# Fitting a minibinder to a strand edge of viral coat protein P2

The binder covered an exposed β-strand on the target, a viral coat protein P2 N-terminal domain-containing protein from Gammaproteobacteria. The 66-residue minibinder paired its third strand with that edge, while its first strand reached a polar patch on one side and its second helix lay on the other. All structures and outcomes here were computed, and no affinity was measured.

Target sequence: MSLPIRKLSQFPSVSASSVATLSLDELRGNAIHGIILEQGGTTFTKAHMTEIKVSVGGKSIIHGISGAQLQDLNDYDGLSATSDYVGIWFGDPTARTIFGQHLTDLDLSYYDQAGAVLEVTIGGATAPTLQAYAVLGPPKAAMGLRYSEADVAMTRALIRTVATPSAAVSKQSYSIGLGSSAGAAVRKIGMFHSNLTSVEYKKNGIAIHDDVSAALNSYLQAEFARVPQSGLYVLDHIVDANQGGADQTIDSRGRPFPMQVNLTTSAADTITVFADVRAALQLL

Starting binder: MSFRERVEELVEELERKYGKKGSVEVKDYDDYQYEVIIELDGLKIEYQILKDDYDQIEMLIRFDFQ

A model of the two together, with the target as the first chain:
Amino acid sequence: MSLPIRKLSQFPSVSASSVATLSLDELRGNAIHGIILEQGGTTFTKAHMTEIKVSVGGKSIIHGISGAQLQDLNDYDGLSATSDYVGIWFGDPTARTIFGQHLTDLDLSYYDQAGAVLEVTIGGATAPTLQAYAVLGPPKAAMGLRYSEADVAMTRALIRTVATPSAAVSKQSYSIGLGSSAGAAVRKIGMFHSNLTSVEYKKNGIAIHDDVSAALNSYLQAEFARVPQSGLYVLDHIVDANQGGADQTIDSRGRPFPMQVNLTTSAADTITVFADVRAALQLL
Amino acid sequence: MSFRERVEELVEELERKYGKKGSVEVKDYDDYQYEVIIELDGLKIEYQILKDDYDQIEMLIRFDFQ
Repeated sequence: MSLPIRKLSQFPSVSASSVATLSLDELRGNAIHGIILEQGGTTFTKAHMTEIKVSVGGKSIIHGISGAQLQDLNDYDGLSATSDYVGIWFGDPTARTIFGQHLTDLDLSYYDQAGAVLEVTIGGATAPTLQAYAVLGPPKAAMGLRYSEADVAMTRALIRTVATPSAAVSKQSYSIGLGSSAGAAVRKIGMFHSNLTSVEYKKNGIAIHDDVSAALNSYLQAEFARVPQSGLYVLDHIVDANQGGADQTIDSRGRPFPMQVNLTTSAADTITVFADVRAALQLL
Repeated sequence: MSFRERVEELVEELERKYGKKGSVEVKDYDDYQYEVIIELDGLKIEYQILKDDYDQIEMLIRFDFQ
């Protein structure tokens, strides 16, 4: 199955120190695998995109992430950006099966009454230009892959948390990657940092990531064809490209529980955390 | 009692329990979410939380600031 690429309508306004806003309503009736941003102009870097936001029905599913951070997350997955391009992926192009690749496509055939909006906040760029392209899949119900109704409702979201210890900490407990209630499954947690040296993650009293150093974590991830990035620690539940490995945020009775991550830092730090989740829009 | 007032009371409880000083900021992020910023002495955490989910933010704060 080929994935159509559609050039989207022109952004009505693109300028430095402003917000470029584009309605995605022309994509209604389609599933969105990803959106590719094309940067141009005199000087317009990933860092000049100070926030990238996608909302559906007024609910922000991608937000609080810069173009540079998004590039680092994509680079970790092996979805390299170039100076001119960065992808906003809802599906998972790296998944080992077609079912897994499209599971989290944003299905605007299913969410057919919700308005979708793309916003890019632009900093001090010089004469910036911006064009969006959509990578489309068929509506998930039409793919013949036996997605359940719950699967059709799934999309990707990023939940942002920031932790700022004022000194070095050792196994300091933080609730990272939770922004909302039950039903989200966490695919990975990306932690942007300067001084994070190791991470421990316990679930039900059992360490499933046992105080793993940044060096060991990176070594193991490279064996699975992930591409560790400087200043980005990833706790990756789907390192083998299998979305079935995502970590559930609810107990056996359907109630949410906190996801606690124990952080060790060598000094004061500001750790910006993105929990990469799959969930139905109603759960976000 | 409002969401913000409940969070402020929780942080006051934790200040007394641990002998610390803190601050609370609750901001709208969108129609459905708050950004909640809690500081107690040497630790600041900024959460994203649904406006109707006080039980969740209470649980997170109690785990993180003990």

Every change was made to the binder, and each step was built on and compared with the best design so far.

## Step 1: Positions 43, 48 and 59

With L43->T, Q48->E and M59->V, the design ranked far lower. On strand 3, L43 had rested against target P165, and Q48 had hydrogen-bonded to target H63. M59, in helix 2, had only grazed target F257 and P258. The variant could not be placed reliably. Smaller nonpolar surfaces or the added charge may have hurt, but their effects could not be separated.

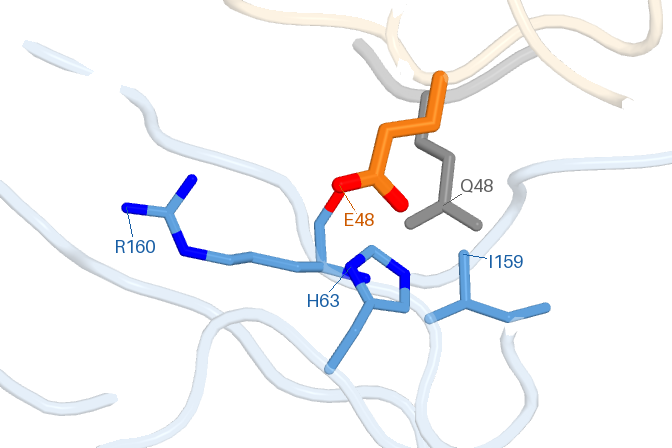
Q48->E, overlaid on the earlier pose near target H63, I159 and R160, with the old side chain gray, the new one orange and target residues blue. Throughout, dashed lines are the polar contacts of just the one model drawn; the text follows the consensus of the predictions, so the two can differ.

## Step 2: Positions 30 and 63

The predicted effect of D30->L and F63->Y was strongly negative. D30, on strand 1, had hydrogen-bonded to the side chain and backbone of target S60, which a leucine side chain cannot do. F63, in helix 2, had leaned on target P258, and tyrosine added a hydroxyl to that ring. No dependable binding arrangement emerged.

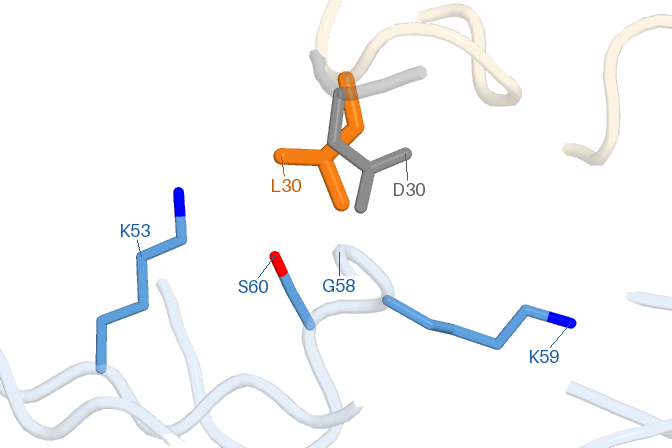
D30->L, overlaid on the earlier pose near target K53, K59 and S60.

## Step 3: Position 53

D53->Q ranked much worse. This loop aspartate had only brushed target S180 and S181. Glutamine held no lasting contact, and binder F63 lost its packing against target P258. Such slight local contacts did not explain so large a drop.

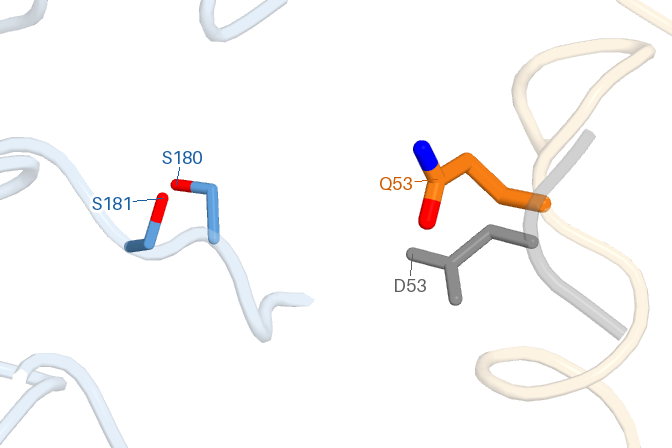
D53->Q beside target S180 and S181.

## Step 4: Positions 49 and 63

I49->N with F63->I was predicted to be highly damaging, and the binder's placement became uncertain. I49, on strand 3, had no regular target partner, so asparagine may have disturbed the binder's own fold. Isoleucine at 63 also removed the broad ring that had met target P258. Either could have been responsible.

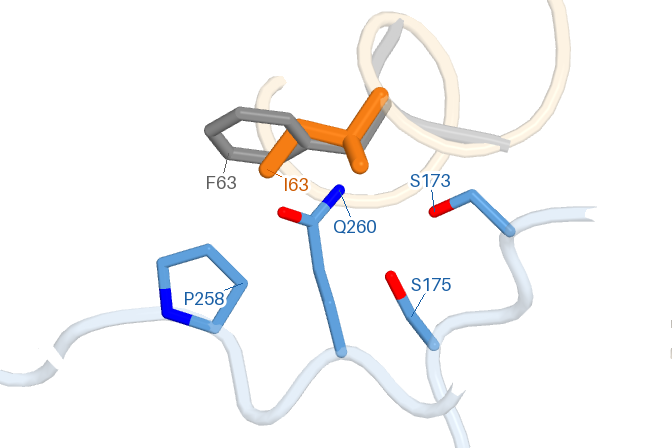
F63->I, overlaid on the earlier pose near target S173, S175, P258 and Q260.

## Step 5: Position 30

D30->Y ranked far below the best design so far. A small carboxylate bonded to target S60 gave way to a bulky, neutral ring, and no trustworthy pose remained. Tyrosine can form hydrogen bonds, but its hydroxyl probably sat too far out to stand in for aspartate.

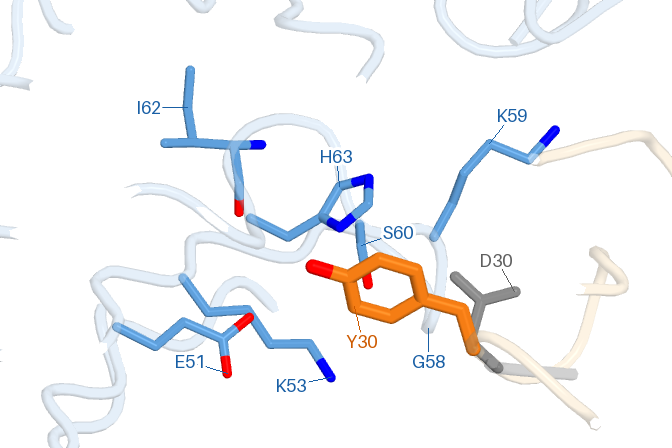
D30->Y, overlaid on the earlier pose near target E51, K53, S60 and H63.

## Step 6: Position 30

On its own, D30->L had a strongly negative predicted effect. The pose was again unreliable without the side chain that had bonded to target S60. This change was enough to account for step 2, leaving F63->Y unjudged. Both replacements suggested a preference for a short, acidic residue near target K53 and K59.

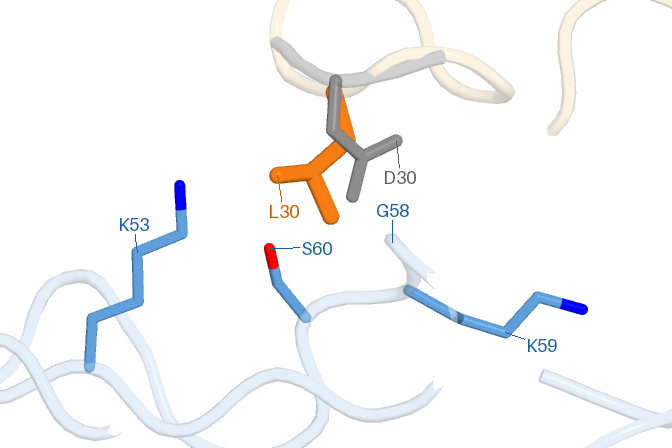
D30->L, overlaid on the earlier pose near target K53, G58, K59 and S60.

## Step 7: Positions 29, 49 and 50

Together, Y29->F, I49->W and L50->F ranked far worse, with no convincing placement. Y29, on strand 1, had hydrogen-bonded to target E51 and H63, and phenylalanine lacks its hydroxyl. On strand 3, larger rings replaced I49, which had no stable target contact, and L50, which had met target L284. Lost bonding and crowding were both plausible causes.

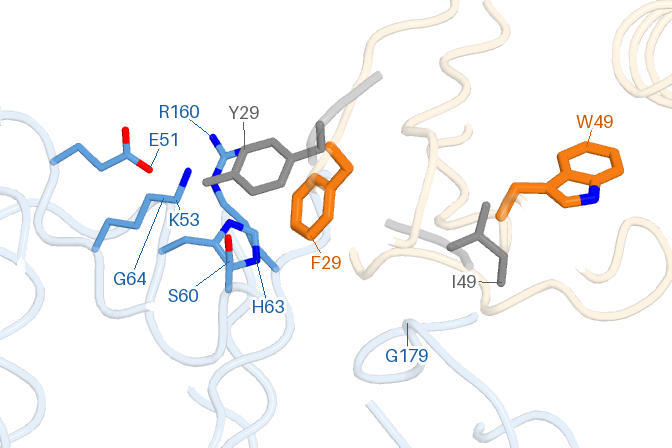
Y29->F and I49->W, overlaid on the earlier pose near target E51, H63, R160 and G179.

## Step 8: Position 46

E46->Q was predicted to be severely damaging. E46 had lain against target V162 and paired with it backbone to backbone. Glutamine could in principle do both, yet the complex became uncertain. The charge may have mattered, perhaps through nearby target R160, but no salt bridge had been seen to support this.

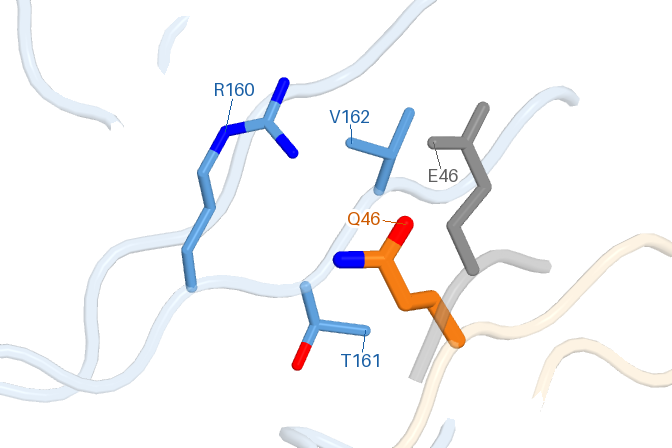
E46->Q beside target R160, T161 and V162.

## Step 9: Position 64

D64->Q ranked higher and was carried forward. In helix 2, aspartate had hydrogen-bonded to the side chain and backbone of target S175. Glutamine bonded to the backbones of both target S173 and S175 and still touched Y174. Its longer amide, both donor and acceptor, probably suited this exposed backbone.

Binder Y47 gained contacts with target T161 and S175, and binder F63 with target Y174. In exchange, binder D30 lost its bond to the target S60 backbone, Q48 its bond to target H63, and I45 its packing on target A163.

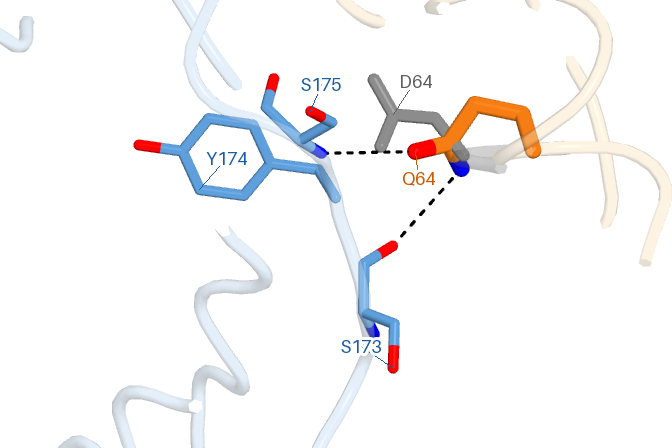
D64->Q beside target S173, Y174 and S175.

## Step 10: Positions 28 and 50

The predicted effect of D28->E and L50->N was positive, and both were kept. Position 28, on strand 1, had no persistent target contact before or after. At 50, nonpolar contact with target L284 became a hydrogen bond to its backbone. Binder D30 also formed a salt bridge with target K53, and binder Q48 regained its bond to target H63. Asparagine was the likelier contributor, though it was not tested alone.

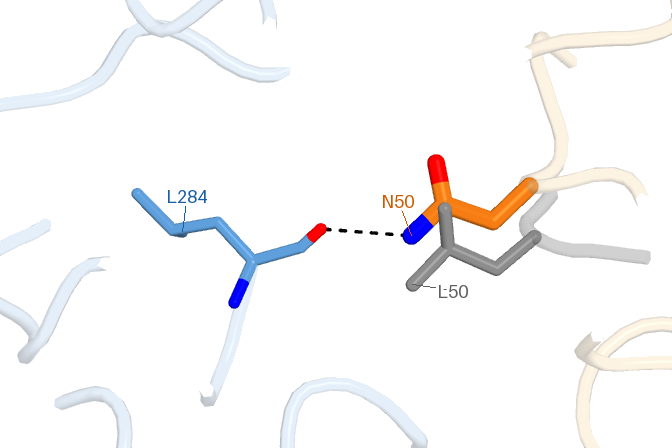
L50->N beside target L284.

## Step 11: Position 45

I45->L ranked better and was retained. By now this strand 3 isoleucine only skimmed target T161, V162 and Y174. Leucine settled against target A163 and Y174, while binder L43 lost contact with target A163 and T164. The differently branched side chain may have fitted this nonpolar spot more comfortably.

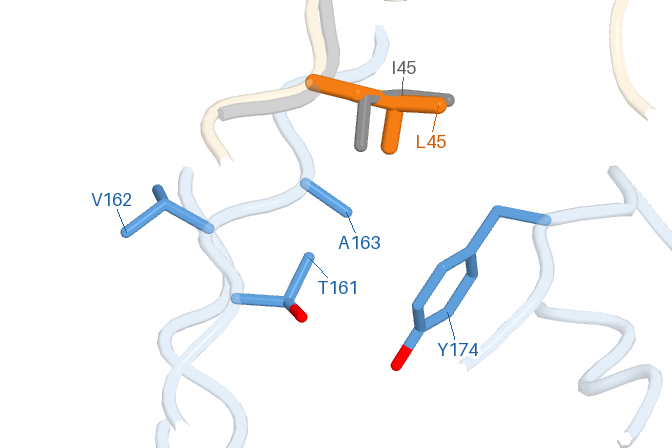
I45->L beside target T161, V162, A163 and Y174.

## Step 12: Positions 32, 33 and 48

Y32->N, Q33->K and Q48->W were predicted to be advantageous, giving a new best design so far. Tryptophan gave up glutamine's hydrogen bond to target H63 but spread across target H63, R160, T161 and V162. On strand 2, K33 lay against target H63, which Q33 had hardly reached.

Loop residue N32 only grazed the target where Y32 had packed against G58, and binder Y29 gained contact with target K53. The broad indole ring offered the clearest explanation, but no variant isolated it.

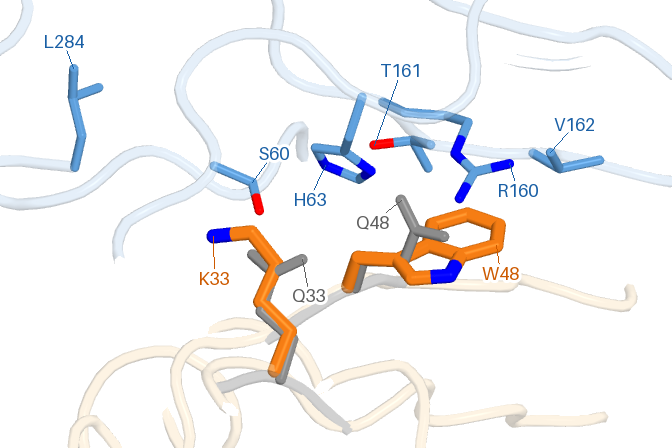
Q48->W and Q33->K beside target H63, R160, T161 and V162.

## Step 13: Positions 33 and 47

K33->M with Y47->V ranked lower and was not kept. Methionine still touched target H63 and added S60. On strand 3, valine kept contact with target T161 but lost tyrosine's reach to G177 and its hydrogen bond to the S175 backbone. Binder F63 also lost target S173 and Y174. These losses apparently outweighed new hydrogen bonds from binder Y29 and N32 to target R160 and S60, respectively, although neither change was tested separately.

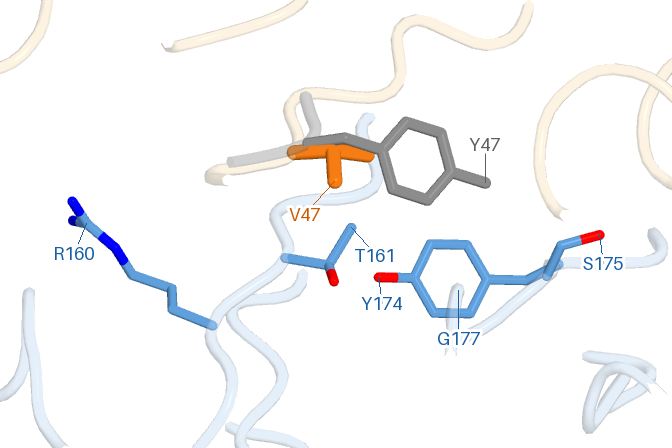
Y47->V beside target T161, Y174, S175 and G177.

## Step 14: Position 60

L60->G had a negative predicted effect. Leucine had covered target S175 and G177, whereas glycine scarcely reached S175. Binder F63 again lost target S173 and Y174. Removing the side chain probably left a gap, and glycine's flexibility may have loosened helix 2.

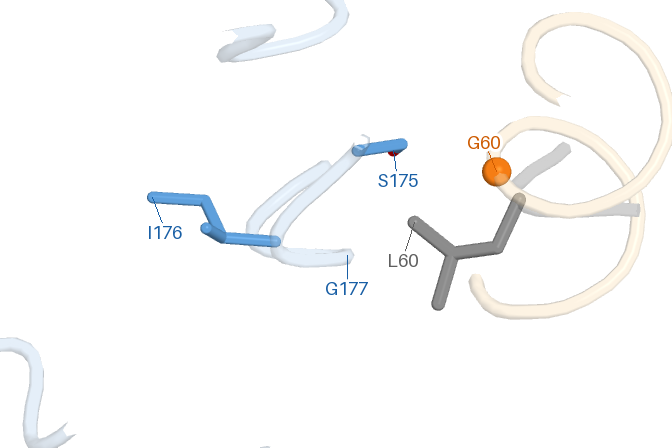
L60->G beside target S175, I176 and G177.

## Step 15: Position 45

L45->V was predicted to be tolerated, ranking about level, and leucine stayed. Valine kept target Y174 but no longer met A163. Binder N32 and K44 gained packing on target K59 and T164, while several contacts elsewhere faded, including binder Q64's bond to target S173. Since valine branches like isoleucine, neither branching nor the A163 contact alone explained step 11.

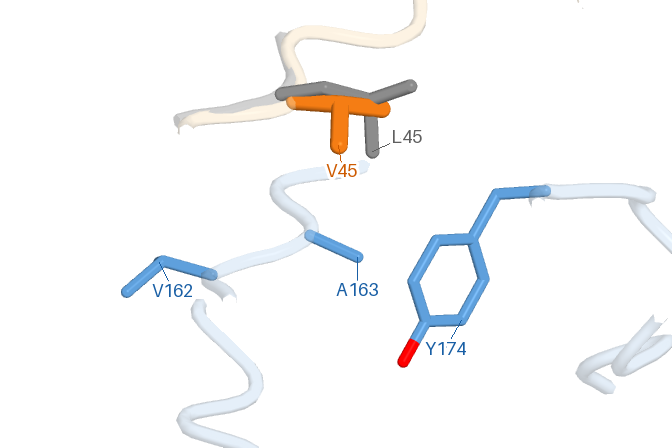
L45->V beside target V162, A163 and Y174.

## What the predictions favored

The overall best design came from step 12 and carried D28->E, Y32->N, Q33->K, I45->L, Q48->W, L50->N and D64->Q. It ranked far above the start, with a confidently predicted interface.

Final binder: MSFRERVEELVEELERKYGKKGSVEVKEYDDNKYEVIIELDGLKLEYWINKDDYDQIEMLIRFQFQ

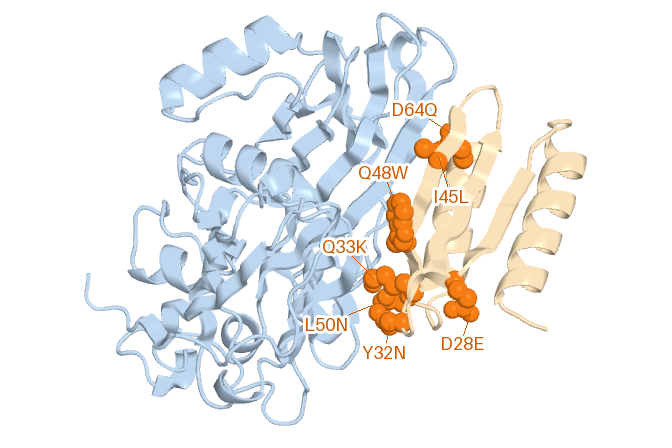
The whole final complex, with the target pale blue, the binder pale orange and side chains that differ from the start as orange spheres.

The predictions favored a binder that extended the target's sheet, with the backbones of G42, K44 and E46 paired to target S166, T164 and V162. Along that stretch, they favored glutamate at 46 and leucine or valine at 45, against target Y174. Tyrosine at 47, tryptophan at 48 and asparagine at 50 supplied reach, broad coverage and backbone bonding, though each was judged only alongside other changes.

At the polar patch, the favored design placed aspartate at 30 by target K53 and tyrosine at 29 by target E51 and H63. In helix 2, it used leucine at 60 over target S175 and G177, phenylalanine at 63 between target Y174 and P258, and glutamine at 64 against the target backbone.

The clearest changes to avoid were leucine or tyrosine at 30, glycine at 60, and glutamine at 46 or 53. Those at 30, 46 and 53 were tested only on the starting design, which may have been unusually sensitive to change.